# Nanobody mutations at the interface with an Aeromonas head decoration protein

The target is a head decoration protein from Aeromonas.

Target sequence: MKLGTQQKTRTDVMQYCIDGQFAVKTIELPSALTADLKAGDCIDPATGALLTGTATEVAVVADLTLKGSKTVIVFNKHVILFKNSLTAASGAGVTKAIELIEADPFIQFSK

Starting nanobody, numbered sequentially along the chain: DVQLQASGGGSVQAGGSLRLSCVASQNLSDNYYWGWYRQVPGSQRERVALIVKDHAEYAGSVEGRFTISRDNAKNSIYLQMNNLKPEDSAVYYCRASYYNNYWGQGTQVTVSS

Predicted starting complex, target first:
């Protein structure tokens, strides 16, 4: 969990969005979260699990989501994100998340 | 400062075609999102098509009929509009956006039945 005064929010992760109505979406999980997720967490969209280096898909959490929730708000498309704001299960998970996002033409990282 | 100039609007009968053009006053990087938007008086602008690099996306109402394309050498984007319908009548605006927004002046498209 973030330590001290973290409060990382959507705008700590998203620098800019082209059209606000497309910036985020809600995903439904097959099971309730077993831990809190915060803005910038990179997850497997099928399960809500924090990303590992072997992942094939990624979603980036947009808003704090408490343990027990079955829905998560994630960034969708046409957004520009801060690369240094991303977190995952491990450094390899962050590296994989960045790789997957860079392959998505509709999401970009800030310069 | 970047200026966008949209052109190619006009009147056409239903089933017809038009091609809209939008040229930027200077080169914009590949990271820019280019789009065509349209507006009918009294309504909000709606996005019709968007292109970034080589990837295009369309509103469901125009998919299969409209094609957005980009010519980087001419600092231009285009919207090929086929099988036009009366509900496509609107003022069409081009947009280029990355950390800022540039909008063209609108070009009127009128489709008569």
């Amino acid at each position: 969990m973030k330590l001290g005064t973290q409060q990382k929010t959507r705008t700590d992760v998203m620098q800019y969005c082209i059209d606000g109505q497309f910036a985020v979406k809600t995903i439904e999980l097959p099971s309730a979260l077993t831990a809190d997720l915060k803005a910038g967490d990179c997850i497997d969209p099928a399960t809500g699990a924090l990303l590992t280096g072997t992942a094939t898909e990624v979603a980036v959490v947009a808003d704090l989501t408490l343990k027990g929730s079955k829905t998560v708000i994630v960034f969708n498309k046409h957004v520009i994100l801060f690369k240094n704001s991303l977190t995952a299960a491990s450094g390899a998970g962050v590296t994989k998340a960045i790789e997957l996002i860079e392959a998505d033409p509709f999401i970009q990282f800030s310069k | 400062d970047v200026q966008l100039q949209a052109s190619g609007g006009g009147s056409v009968q239903a089933g017809g075609s038009l091609r809209l053009s939008c040229v930027a006053s200077q080169n914009l990087s590949d990271n820019y999102y280019w789009g065509w938007y349209r507006q009918v008086p009294g309504s909000q602008r709606e996005r019709v098509a968007l292109i970034v690099k080589d990837h295009a996306e369309y509103a469901g109402s125009v998919e299969g009929r409209f094609t957005i394309s980009r010519d980087n050498a001419k600092n231009s984007i285009y919207l090929q509009m086929n099988n036009l319908k009366p509900e496509d009548s609107a003022v069409y605006y081009c947009r280029a956006s990355y950390y800022n927004n540039y909008w063209g002046q609108g070009t009127q498209v009128t489709v008569s039945s």

All structures and binding changes described here are computational predictions, not experimental observations.

## CDR3 and its partner loops

Round 1 introduces R95Y/Y98T/Y99I into CDR3, and predicted affinity is far lower than for the starting design, the initial reference. In the reference, R95 forms a salt bridge with target D19 and hydrogen-bonds to the backbone of target I18. Both tyrosines rest against target I80, and Y99 also hydrogen-bonds to target Q15 and the K111 backbone. The variant lacks a charge and two rings at these positions and has no reliable pose.

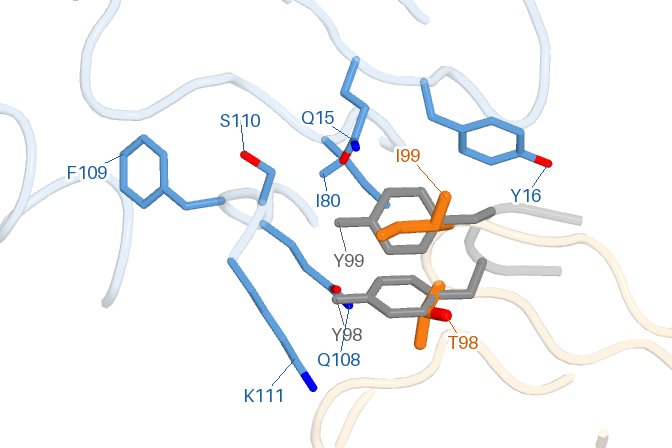
Y99I and Y98T near target Q15, I80 and K111, with old side chains in gray, new ones in orange and target residues in blue. Throughout, dashed lines are the polar contacts of just the one model drawn; the discussion ignores those that don't recur across predictions.

In round 2, Y33N/Y99Q scores far below the reference. Y33, in CDR1, lies against target I18, H78 and Q108, with hydrogen bonds to Q108 and the F106 backbone. The amide replacements can hydrogen-bond but offer little nonpolar surface, which may be why the complex cannot be placed with confidence.

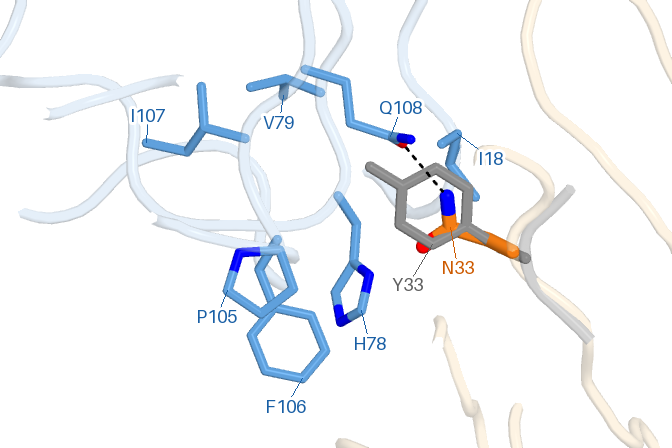
Y33N among target I18, H78, F106 and Q108.

With V52H/E57G/Y99N in round 3, the modelled interface deteriorates sharply. In CDR2, V52 normally touches target F106, while E57 pairs with target K77 and hydrogen-bonds to H78. Glycine can make neither side-chain interaction, although the uncertain pose leaves the three mutations' contributions unresolved.

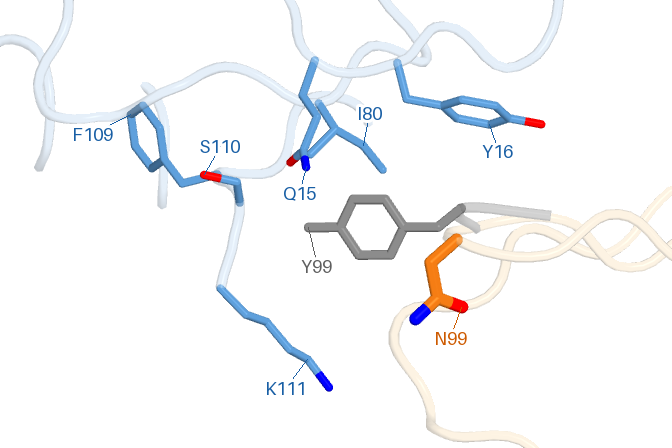
Y99N near target Q15, I80 and K111, with the variant laid onto the reference pose.

Round 4, Y33F/E57K/S97F, is computed to be strongly unfavorable. It removes the hydroxyl of Y33, puts a positive charge opposite target K77, and replaces the CDR3 serine that hydrogen-bonds to target Y16 with a bulky ring. Repulsion and crowding are plausible causes, but no dependable pose is available to check them.

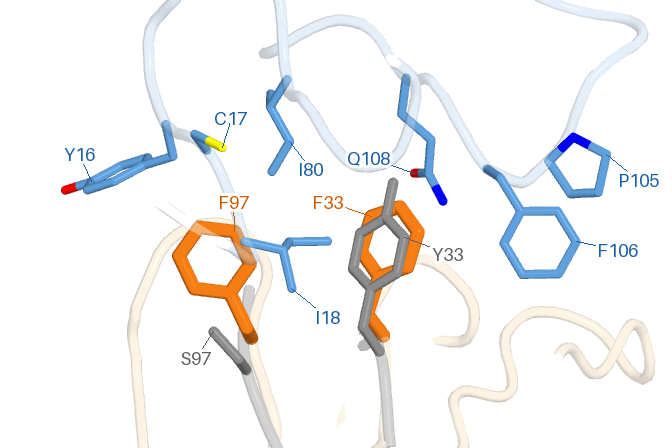
Y33F and S97F beside target Y16, I18, F106 and Q108.

Y33H/S97W/Y98R underperforms by a wide margin in silico in round 5. Binder position 33 becomes more polar, position 97 much larger, and position 98 charged beside the hydrophobic target I80. Any of these could disturb the fit, and the binding mode is left undefined.

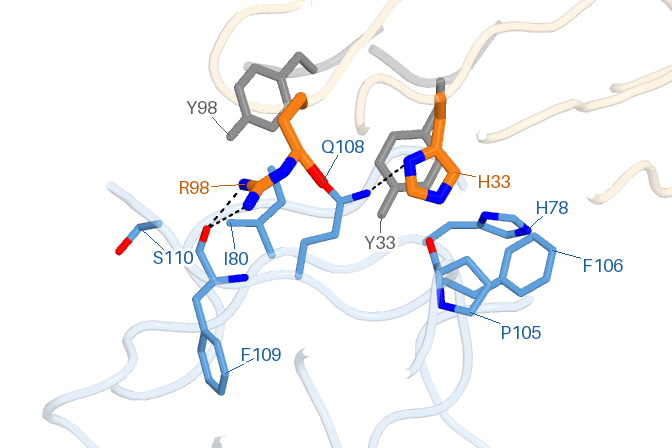
Y33H and Y98R near target H78, I80, F106 and Q108.

Predicted affinity is again much lower in round 6, with S97P/Y98E. Proline cannot reproduce the serine's hydrogen bond to target Y16 and constrains the loop, while glutamate is a poor chemical match for target I80. No credible pose emerges, and the starting design remains the reference.

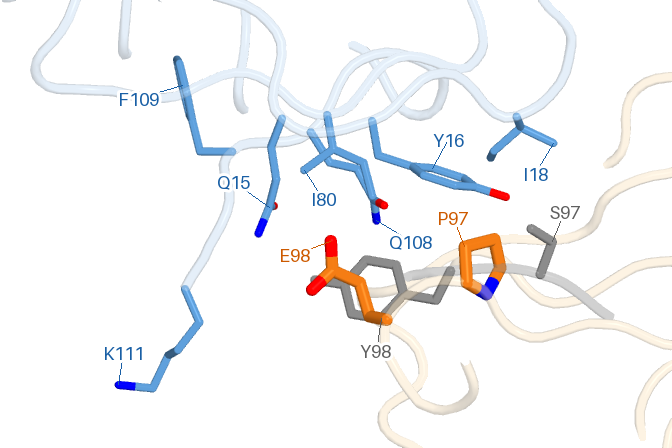
Y98E and S97P near target Q15, Y16, I18 and I80.

## Contacts around target H78, F106 and Q108

Round 7 tests N31M/L50N, which scores below the reference. N31 in CDR1 touches target Q108 and bonds to it through its backbone, whereas M31 holds no consistent contact. In CDR2, N50 only grazes target H78, against which the leucine rests. Binder Y32 gains contacts with target I18, P105 and Q108, but Y33 loses its hydrogen bonds and its packing against Q108, suggesting an unhelpful shift of CDR1.

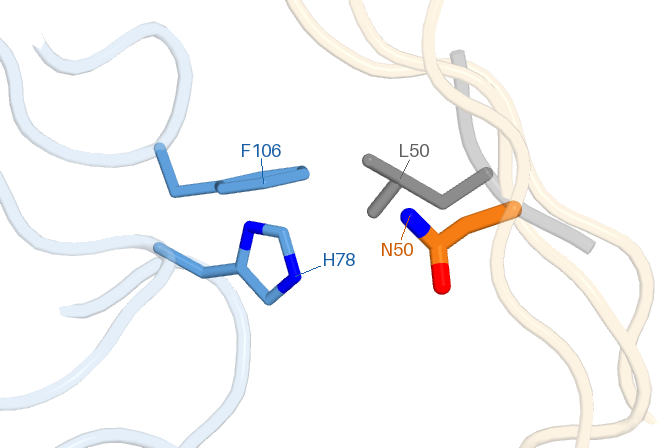
L50N beside target H78 and F106.

In round 8, D30N/H55V/Y99P outperforms the reference in silico and replaces it. Binder position 30 has no persistent target contact before or after. V55, in CDR2, keeps the histidine's packing against target P105 and F106, a nonpolar patch that suits valine. P99 gives up all of the tyrosine's contacts, so these are evidently dispensable here.

Elsewhere, binder Y33 reaches target I80, and binder V52 and K53 reach target P105. Packing is lost between binder R47 and target F22, and between binder E57 and target K77. The loops may seat better overall, but no single mutation can be credited.

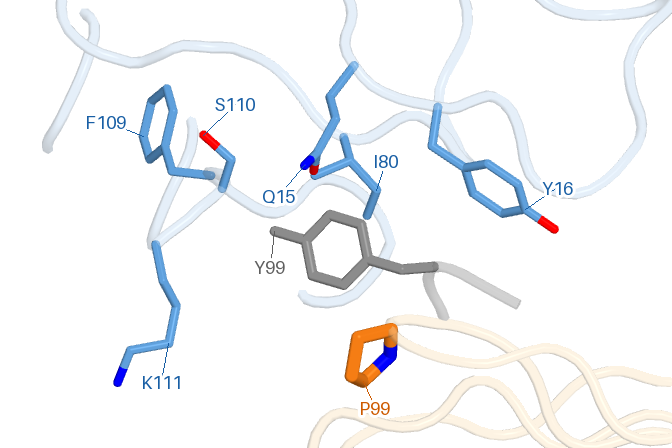
Y99P near target Q15, Y16, I80 and K111.

The modelled interface deteriorates severely with V55F/E57D/Y98I in round 9, which yields no trustworthy pose. Phenylalanine adds bulk against target P105 and F106, and aspartate keeps the charge but may fall short of target K77 and H78. In the new reference, Y98 hydrogen-bonds to target Q15 and lies against Q15, Y16 and I80, a combination that isoleucine cannot supply.

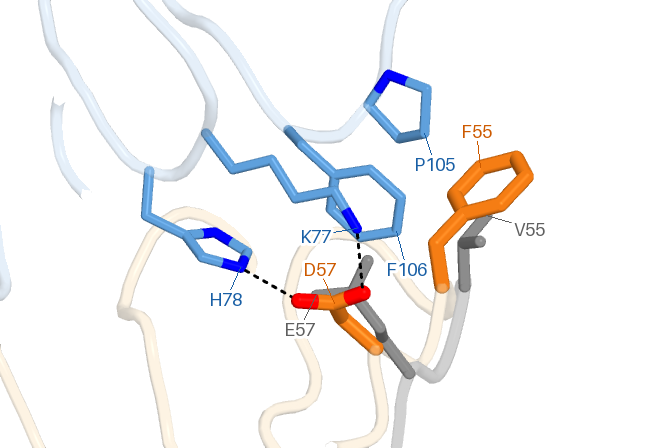
E57D and V55F facing target K77, H78, P105 and F106.

Round 10, Y33R/Y98Q, gives far lower predicted affinity. Y33 sits among target I18, I80, F106 and Q108, a largely nonpolar setting that probably disfavors arginine. Glutamine at binder position 98 retains hydrogen-bonding capacity but lacks the ring. The variant's placement is too uncertain to assign new contacts.

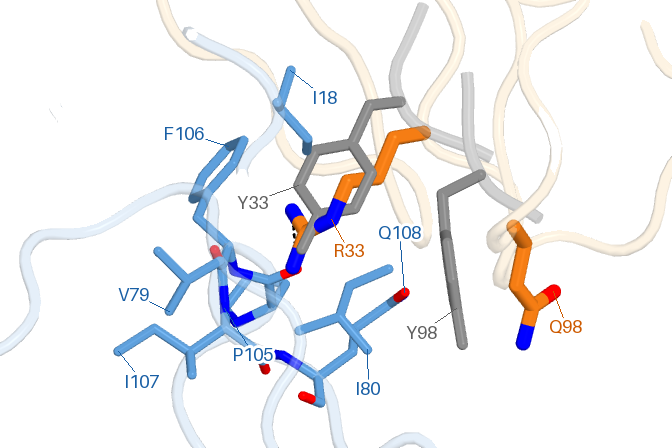
Y33R and Y98Q near target I18, I80, F106 and Q108.

Y33F/N100G is computed to be favorable in round 11 and becomes the reference. F33 loses the hydrogen bond to the target F106 backbone but retains the tyrosine's packing and adds target H78. Framework residue Y37 gains packing against target D19, while CDR3 position 100 has no lasting contact as either residue.

The ring at binder position 33 thus appears to matter more than the hydroxyl, though N100G may contribute to the gain. The round 4 result probably reflects its other mutations or its different background.

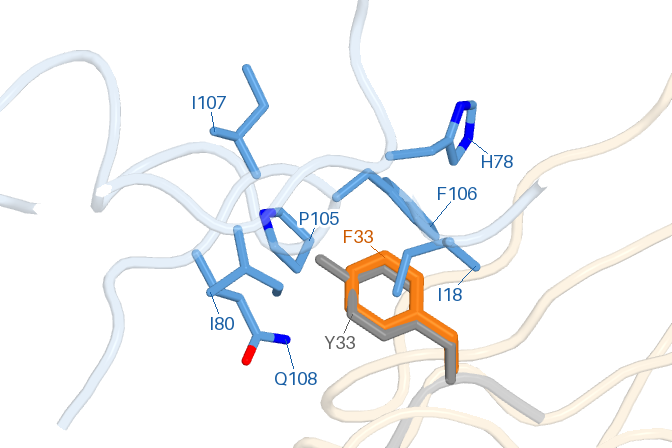
Y33F among target I18, H78, I80, F106 and Q108.

## The CDR2 face and binder positions 31 and 98

In round 12, V52Y/E57M scores well below the reference, without a convincing pose. Tyrosine may be too large for the space V52 fills against target P105 and F106. Methionine approximates the length of glutamate but cannot form its salt bridge with target K77.

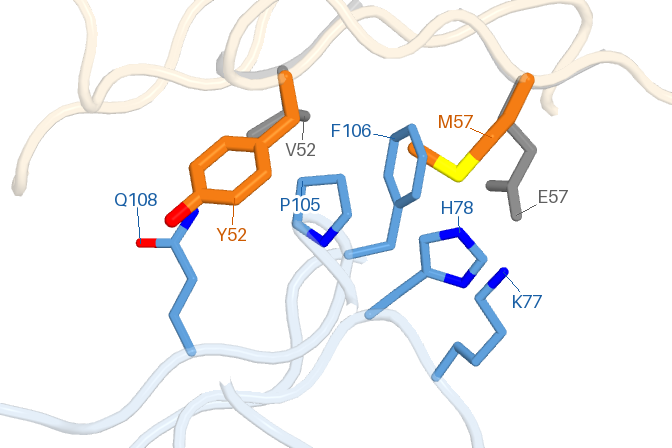
V52Y and E57M near target K77, H78, P105 and F106, with the variant laid onto the reference pose.

V52P/Y98H, in round 13, is also computed to be highly unfavorable. Proline may distort CDR2 where it meets target P105 and F106, and histidine offers a shorter, more polar ring to target Q15, Y16 and I80. Both explanations are tentative, since the pose is unresolved.

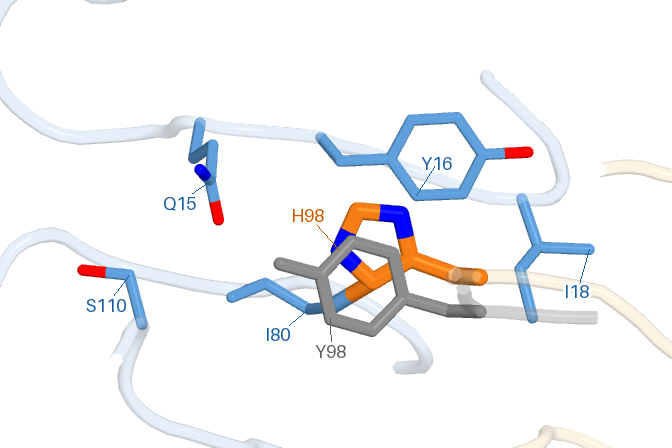
Y98H near target Q15, Y16 and I80.

Round 14 combines N31D/E57Y/Y98F, and predicted affinity is much lower. The mutations add a charge near target Q108, remove the one paired with target K77, and delete the hydroxyl that probably bonds to target Q15. With three changes and no reliable complex, the value of that hydroxyl cannot be isolated.

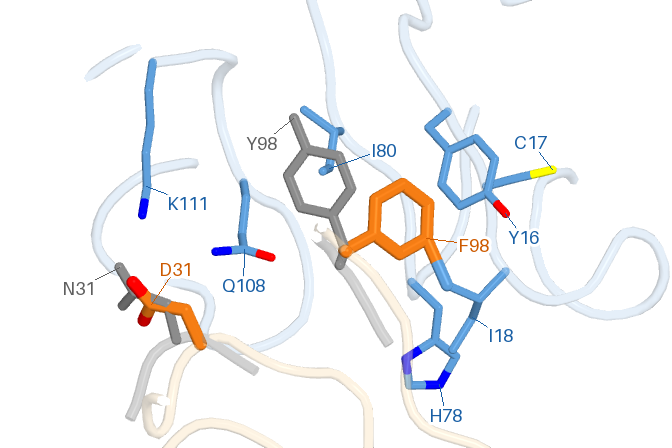
Y98F and N31D near target Y16, I80 and Q108.

For N31F/V55K in round 15, the modelled interface deteriorates greatly and no firm pose is found. N31 bonds to target Q108 through its backbone, so phenylalanine could interfere indirectly, through bulk or loop shape. Lysine brings a long, charged side chain to the nonpolar target pair P105 and F106.

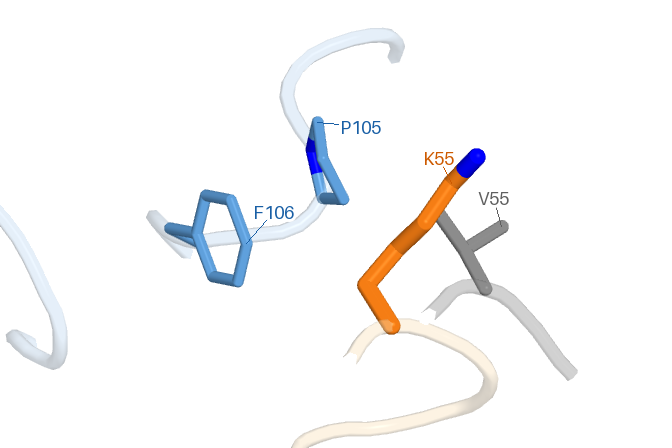
V55K beside target P105 and F106.

## Contacts with target P105 and the Q15–D19 segment

K53W/Y98I underperforms in silico in round 16. K53, in CDR2, rests against target P105, which tryptophan only brushes. I98 keeps the contact with target I80 but loses those with Q15 and Y16, suggesting that hydrophobicity alone is insufficient there. An added hydrogen bond between binder N31 and target Q108 does not compensate.

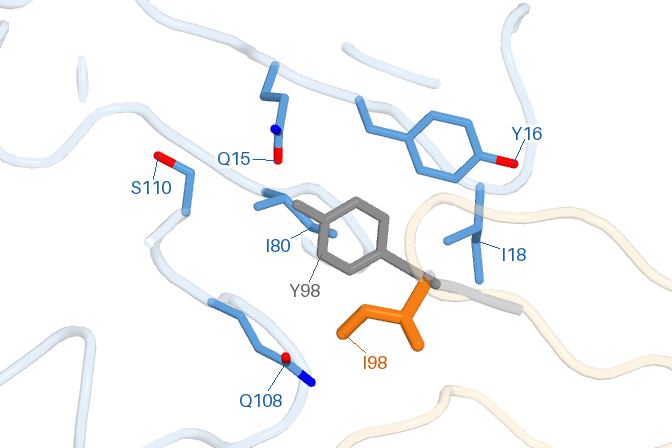
Y98I near target Q15, Y16 and I80.

Round 17, K53V/R95N/N101M, scores far below the reference. V53 hardly reaches target P105, and CDR3 position 101 remains marginal to target Y16. N95 loses all of the arginine's contacts with target I18 and D19. Binder Y37 also releases target D19, and binder R47 no longer packs against target H78.

New packing of binder L50 against target H78, and of binder E57 against target K77, does not offset this. The collapse of the contacts around target D19 is the likeliest cause.

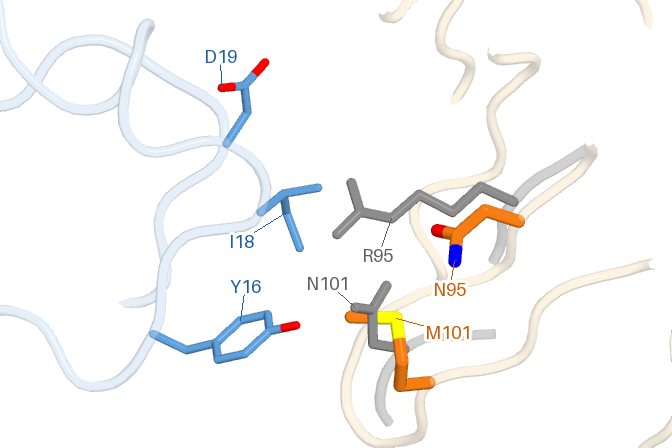
R95N and N101M near target Y16, I18 and D19.

With V52Y/Y98V in round 18, predicted affinity is substantially lower and the pose is indeterminate. As in round 12, tyrosine may crowd target P105 and F106. Valine is probably too short to span target Q15, Y16 and I80, and it lacks a side-chain hydrogen-bonding group.

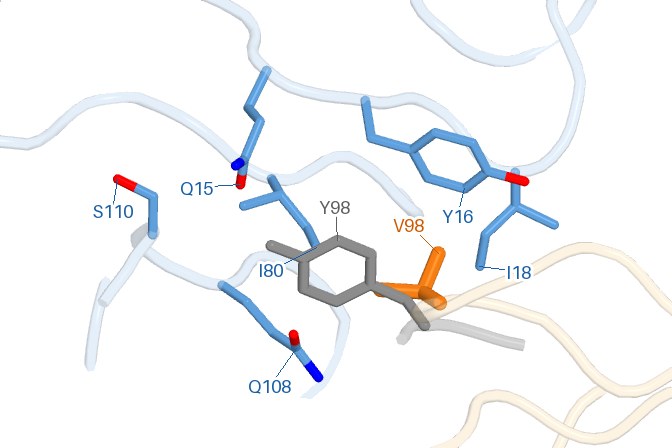
Y98V near target Q15, Y16 and I80.

In round 19, K53Y/S97D improves the modelled interface and becomes the reference. Y53 maintains the contact with target P105, and aromatic rings often pack well against proline. D97 preserves the hydrogen bond to target Y16 and adds packing against Y16 and I18, suggesting that a compact polar group suits this site.

Binder E57 regains packing against target K77. Framework residue R47 returns to target F22, but it loses its salt bridge with D19 and its contacts with H78, and comes close to the like-charged K77. The gain despite these costs cannot be divided between the two mutations.

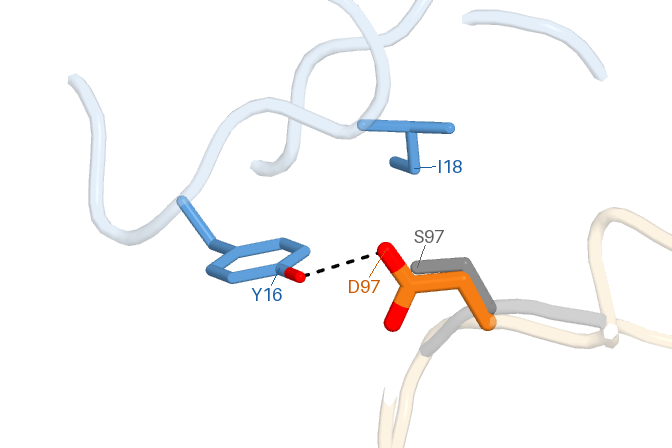
S97D beside target Y16 and I18.

## The complete interface

The best design is that of round 19, carrying D30N/Y33F/K53Y/H55V/S97D/Y99P/N100G. It scores far above the starting nanobody, and its interface is predicted with confidence.

Final sequence: DVQLQASGGGSVQAGGSLRLSCVASQNLSNNYFWGWYRQVPGSQRERVALIVYDVAEYAGSVEGRFTISRDNAKNSIYLQMNNLKPEDSAVYYCRADYPGNYWGQGTQVTVSS

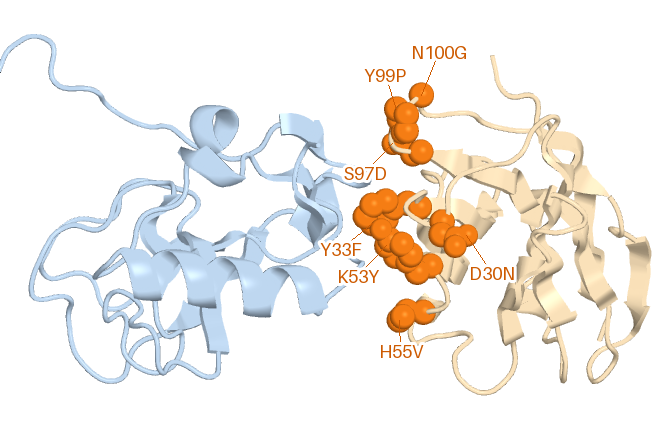
The final complex, with the target in pale blue, the binder in pale orange and side chains that differ from the start as orange spheres.

## What the predictions favor

The predictions favor two charged anchors on the binder. R95 pairs with target D19, supported by binder Y37, and E57 engages target K77 and H78. Every variant that replaces either anchor scores far below its reference, including the one with aspartate at 57. All carry other mutations, so these preferences are inferred.

Nonpolar packing accompanies the anchors. Binder position 33 favors phenylalanine or tyrosine against target I18, H78, F106 and Q108. Target P105 and F106 suit compact valines at binder positions 52 and 55, with tyrosine at 53 resting on P105. Binder N31 is best kept for its backbone bond to target Q108.

In CDR3, position 97 favors a small polar residue that bonds to target Y16, with aspartate in the best design. Position 98 favors tyrosine, which combines a hydrogen bond to target Q15 with packing against Y16 and I80. Positions 99 and 100 accept proline and glycine and need no direct contact.

On the binder, the predictions argue against large rings at 52, 55 and 97, proline at 52 or 97, lysine at 55, strongly polar replacements at 33, and any loss of R95, E57 or Y98.